The target is acylphosphatase from Syntrophobacter fumaroxidans, a small enzyme that hydrolyzes acyl phosphates. Its site for the 81-residue helical minibinder examined here spans a helix, strands and neighboring loops.

Target sequence: MDKRRAHVWISGRVHGVAFRAYTQEAAYHLGIGGWVRNLPDGRVEAVFEGDADKVARMVEWCRKGSPMSRVTEVEVREEDFRGEFVRFEITFGRWGA

Starting binder: MSEHERKHRQLMDLMDQIERVFDRQYAGEYTPASIAEFFDLVRQYIAKAAELAGDPRIVARAKESLRRALEEFEDIRRANQ

Structure prediction before any mutation:
Amino acid sequence: MDKRRAHVWISGRVHGVAFRAYTQEAAYHLGIGGWVRNLPDGRVEAVFEGDADKVARMVEWCRKGSPMSRVTEVEVREEDFRGEFVRFEITFGRWGA
Amino acid sequence: MSEHERKHRQLMDLMDQIERVFDRQYAGEYTPASIAEFFDLVRQYIAKAAELAGDPRIVARAKESLRRALEEFEDIRRANQ
């Protein structure tokens, strides 16, 4: 069973459009662990970890985004699988003001 | 777009508003006004989720999302003691 960890940065109109909440909903549906957060520069950053086919579907979901979003770029970095997430979380306040 | 989809989008928008209150509180806006805004949004979220009570999967996710939001608020409150 192939496992995958993808680290993504999502650009476009992605703040104020419930992007984080829809990401969490999609991750729950797919059984994906990880996290998502807004960045101060206007991007969304996320880590997805799980079955490789489910992570691939999650990354493709990000290219479409939430209903009111307009995604212009999804940058993907492959990372070594760590098995460290039991759920998918929205995270906050880790980057300072 | 169905009535159900519209209500679901409204539910997700309310959670986004809650998350943006957290963004502001983490940035330093932990005030009586932002606390009141959080609880008012929670009331609206619960009311909207009740309108979708016929969809068990949405209800289950809404309950979990609310639990996490309340836990996050408690963490923020604790950090500001």

The target's helical portion of the site mixes the charged R20 and E25 with A21, Y22, Y28 and H29. Strands supply N38, E89 and I90, while loops add G16, A18, P67, R87 and the stretch from F92 to R94.

All structures and effects on binding described here were computed from a prediction of the interface, and none was measured. Each candidate was made from the best design so far, called the parent, and compared with it.

## Candidate 1: R20D

With R20D, predicted affinity rose slightly. The binder's arginine, on helix 1, had rested against target G16. The aspartate instead formed a salt bridge with the target's own R20, and binder D16 gained a salt bridge and a backbone hydrogen bond to that same residue. Placing an acid rather than a base near a target arginine probably accounted for the small gain. This candidate became the parent.

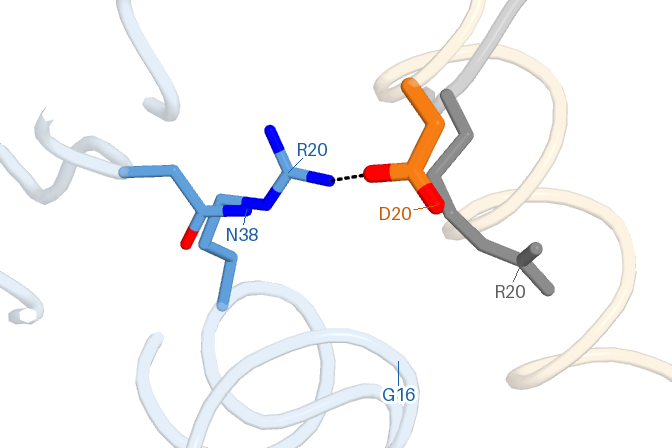
Binder change R20D, with the old side chain in gray, the new one in orange, and target G16, R20 and N38 in blue. Here and below, any dashes link polar atoms that lie close in one sampled model; some don't hold up in repeat predictions, and the text doesn't count them.

## Candidate 2: R9V/D23N

The helix 1 pair R9V/D23N was strongly disfavored by the calculation. In the parent, binder R9 lay against target P67, and binder D23 made a salt bridge with target R20. The altered binder could not be placed reliably on the target, so its new contacts were unknown. Losing the charge at position 23 was a plausible cause, but neither change was tested alone. The parent was kept.

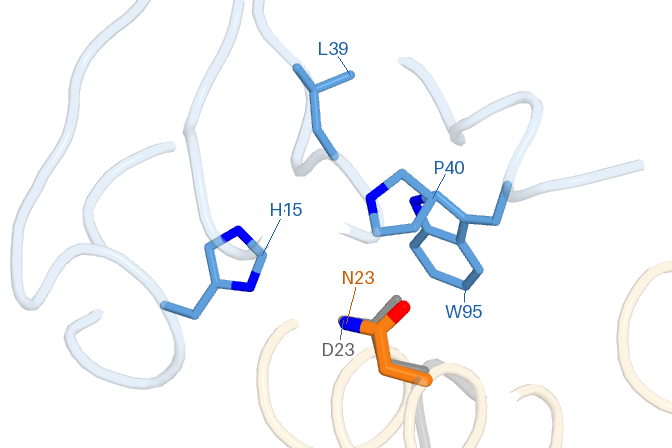
Binder change D23N, with the old binder overlaid on the new pose, and target H15, L39, P40 and W95.

## Candidate 3: R9H/R57D

R9H/R57D was predicted to be beneficial. At binder position 9, histidine traded the arginine's contact with target P67 for a hydrogen bond to target Y22. On helix 3, where R57 had lacked a consistent partner, the aspartate hydrogen-bonded to target H29. Binder D16 meanwhile lost a hydrogen bond to the backbone of target A18. Two long, flexible side chains had given way to shorter ones with polar partners, and either could have helped. Both changes were carried forward.

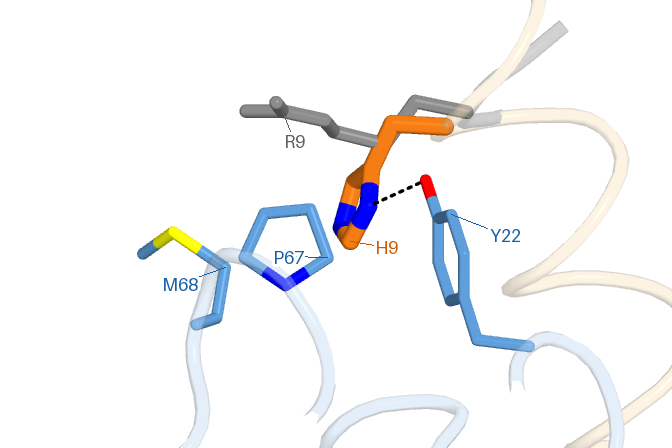
Binder change R9H beside target Y22, P67 and M68.

## Candidate 4: E19H

E19H, on helix 1, raised predicted affinity. The glutamate had formed a salt bridge with target R20 while touching target I90 and F92. Histidine gave up the salt bridge but packed against all three, and binder D16 recovered its hydrogen bond to the target A18 backbone. A ring may have fitted this partly hydrophobic spot better, especially with other binder acids already near the arginine. The change joined the parent.

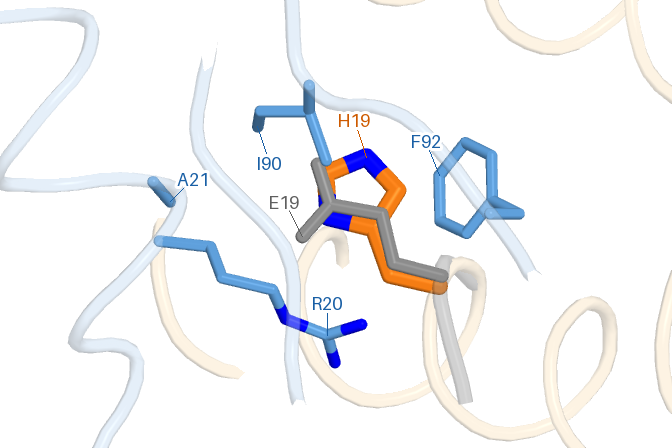
Binder change E19H among target R20, A21, I90 and F92.

## Candidate 5: H8R/Y26T

H8R/Y26T, toward opposite ends of helix 1, was expected to reduce affinity. Binder position 8 exchanged a hydrogen bond with target E25 for a salt bridge. The threonine at 26 stayed against target G93 and made hydrogen bonds involving the backbone with G93 and R94, but it lacked the tyrosine's contact with target F92. Binder R61 also came away from target Y28. The lost aromatic packing may have outweighed the added polar contacts, though the two changes could not be separated. Neither was retained.

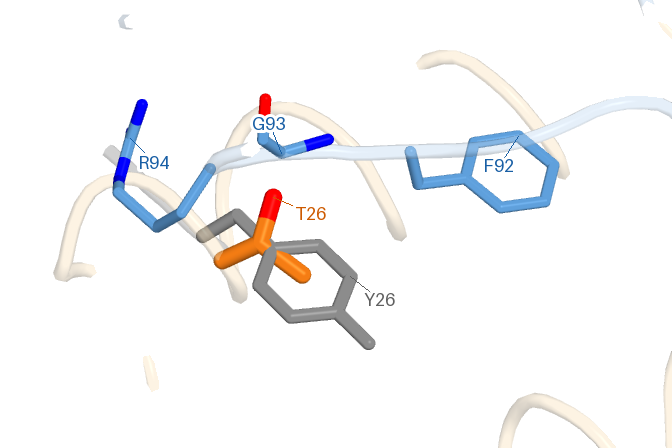
Binder change Y26T next to target F92, G93 and R94.

## Candidate 6: D20Y/F22T

With D20Y/F22T, predicted affinity fell. Tyrosine at binder position 20 replaced the salt bridge to target R20 with hydrogen bonds to target N38 and the backbone of target G16. Threonine at 22 still touched target F92, although it offered much less nonpolar surface than phenylalanine. Either the missing charge or the missing ring could have been responsible, and extra packing elsewhere on target A21 and F92 did not compensate. The parent stayed in place.

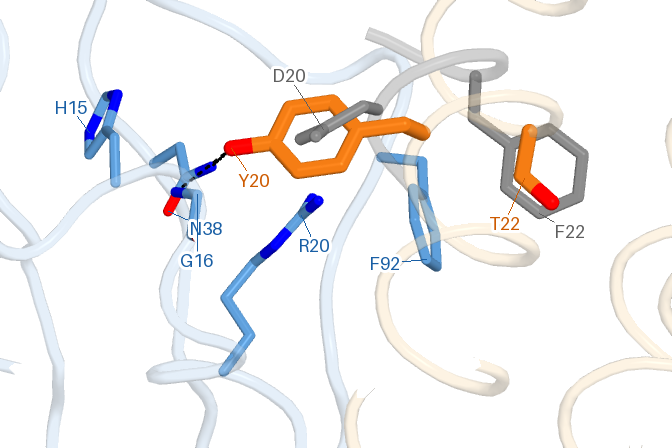
Binder changes D20Y/F22T with target H15, G16, R20, N38 and F92.

## Candidate 7: D16G/H19N

D16G/H19N was favored by the calculation. Binder D16 had held a salt bridge with target R20 and a hydrogen bond to the target A18 backbone, whereas glycine only grazed that surface. Asparagine at 19 kept the packing against target I90 and F92 but no longer reached the arginine.

These local losses did not explain the gain. Smaller side chains may have let helix 1 settle differently, since contacts shifted farther along it: binder D13 gained a hydrogen bond to target Y22, the bond between binder H9 and target Y22 switched to a backbone one, and binder H8 went from hydrogen bonding to packing with target E25. Both changes passed into the new parent.

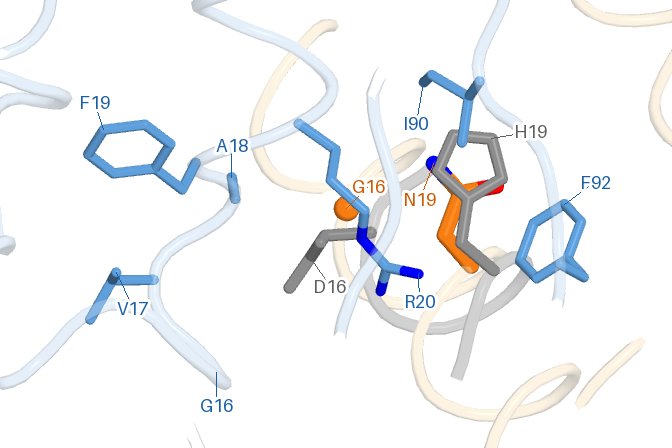
Binder changes D16G/H19N facing target residues G16 through R20, I90 and F92.

## Candidate 8: D13F/R68T

D13F/R68T was predicted to be neutral. On helix 1, phenylalanine replaced the aspartate's hydrogen bond to target Y22 with packing against target A18, Y22 and M68. On helix 3, threonine removed a positive charge near target R87 but found no lasting partner. Added hydrophobic contact and relieved repulsion can both help, yet here the effects were apparently small or offset. The parent was unchanged.

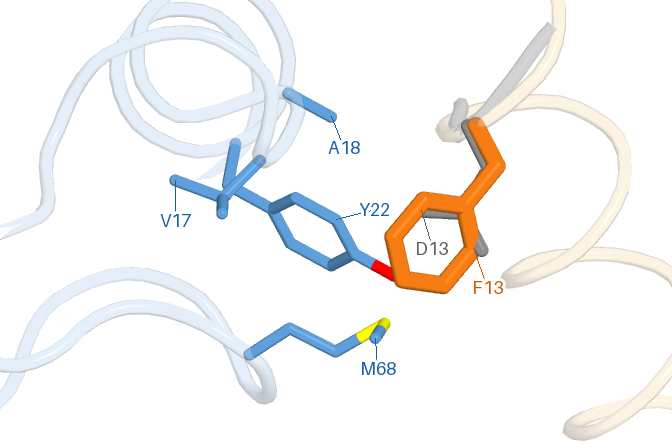
Binder change D13F near target V17, A18, Y22 and M68.

## Candidate 9: D13L/N19E

The combination D13L/N19E was predicted to be deleterious. Leucine at binder position 13 lost the hydrogen bond to target Y22 and only brushed A18 and Y22, while binder H9 also stopped packing against that tyrosine. Glutamate at 19 kept target I90 and F92 and added a salt bridge to target R20. One reading was that leucine surrendered a polar contact without the packing phenylalanine had supplied, but its effect was not isolated. Both changes were dropped.

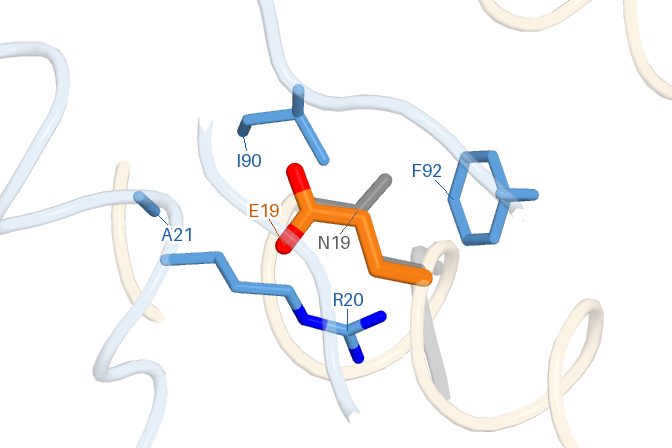
Binder change N19E with target R20, A21, I90 and F92.

## Candidate 10: N19D/V42I

N19D/V42I left predicted affinity about level. Aspartate at binder position 19 held on to target F92 but not I90, which binder R68 contacted instead. Position 42, on helix 2, made no sustained contact with the target as either valine or isoleucine. The similar sizes of the old and new side chains may explain the flat result, and the parent was retained.

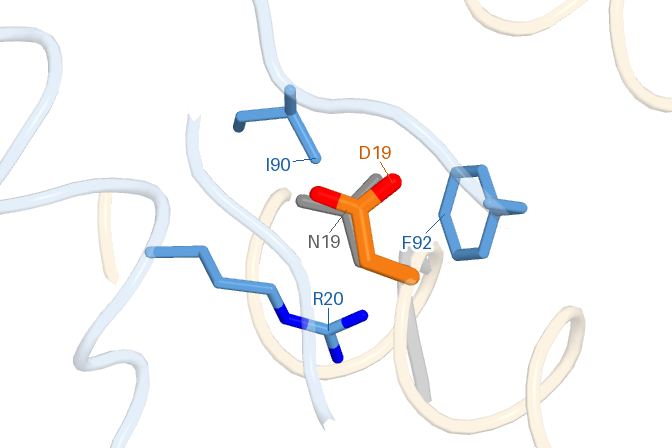
Binder change N19D beside target R20, I90 and F92.

## Candidate 11: N19E/A27E

For N19E/A27E, the calculation showed no clear preference. Glutamate at 19 again added a salt bridge to target R20, and glutamate at 27, late in helix 1, reached target W95 where alanine had had no regular partner. The extra contacts brought no computed advantage, so the parent stood. The result also hinted that D13L was the liability in candidate 9, although A27E could have masked a cost here.

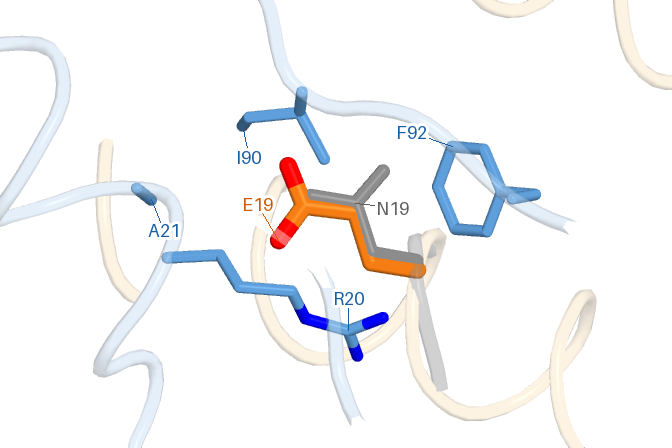
Binder change N19E among target R20, A21, I90 and F92.

## Candidate 12: D20Y/A27L

With D20Y/A27L, predicted affinity fell sharply. The tyrosine lay against target G16 in place of the salt bridge to target R20, and the leucine made a new contact with target W95. Both candidates containing D20Y had now been disfavored, which suggested that the aspartate mattered, though each carried a second change. This pair was discarded.

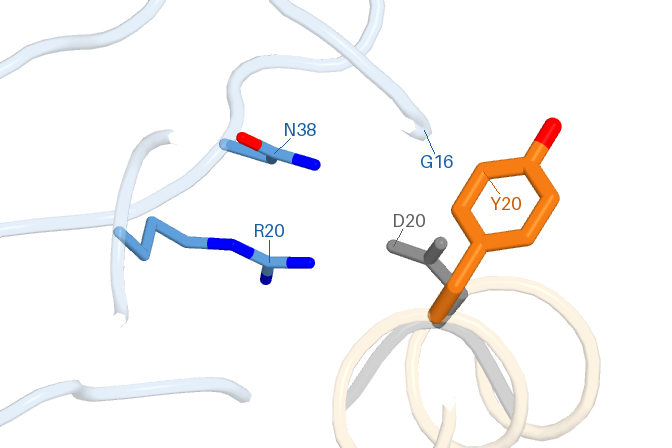
Binder change D20Y near target G16, R20 and N38.

## Candidate 13: N19D

On its own, N19D was predicted to be neutral. Aspartate packed against target I90 and F92 as asparagine had, without forming a salt bridge to target R20. The two side chains are nearly the same shape, so charge seemed to matter little at this position in this parent. The change was not adopted.

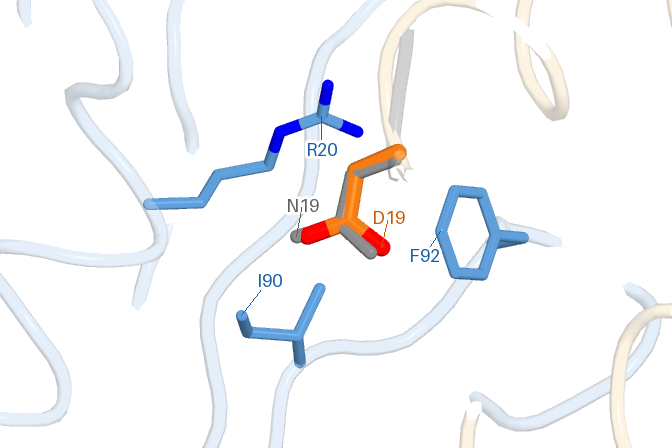
Binder change N19D facing target R20, I90 and F92.

## Candidate 14: M12V

M12V, on helix 1, was expected neither to enhance nor to reduce affinity. Valine preserved the methionine's packing against target Y22 and E25 and added target A21, while binder N19 slipped off target I90. A shorter, branched hydrophobic residue apparently served about as well, and the parent kept its methionine.

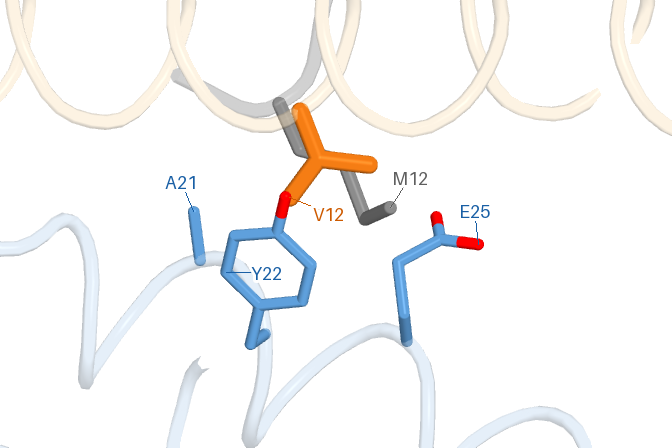
Binder change M12V beside target A21, Y22 and E25.

## The resulting design

The best design overall was candidate 7, which differed from the start by R9H/D16G/E19N/R20D/R57D. The calculation strongly favored it over the starting binder, and its interface was predicted with confidence.

Final binder: MSEHERKHHQLMDLMGQINDVFDRQYAGEYTPASIAEFFDLVRQYIAKAAELAGDPDIVARAKESLRRALEEFEDIRRANQ

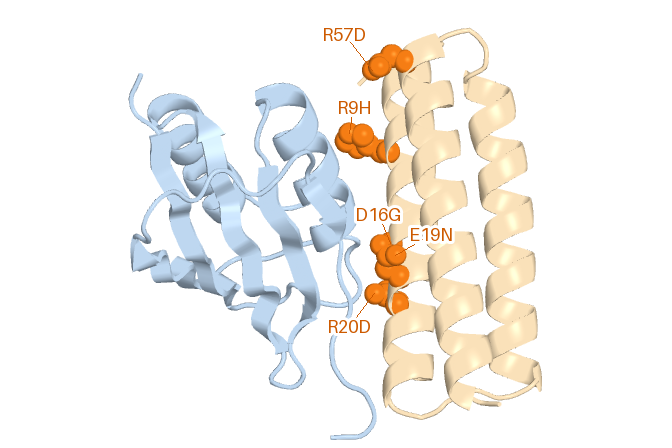
The whole final complex, with the target in pale blue, the binder in pale orange, and side chains that differ from the start as orange spheres.

## What this target wants

The predictions favored acids at binder positions 20 and 23, both paired with target R20. Next to this charged patch, target F92 was surrounded by binder N19, F22, Y26 and E72. Aromatic residues at 22 and 26 appeared preferable to threonine, though only paired changes tested this. Position 19 was more tolerant: histidine was favored over glutamate alongside D16, glycine at 16 with asparagine at 19 was favored further, and aspartate at 19 then did about as well.

Along the target helix, the preferred design placed binder H9 and D13 as hydrogen-bond partners for target Y22, with a hydrophobic residue at 12, where methionine or valine served. Binder H8 and R61 met target E25, and binder D57 offered a hydrogen bond to target Y28 or H29.

The predictions argued mainly against removing the acids at 20 and 23, shrinking the rings around target F92, or putting leucine at 13, each an inference from paired changes. An extra salt bridge from position 8 or 19, or a reach toward target W95 from position 27, brought no predicted gain in the combinations tried.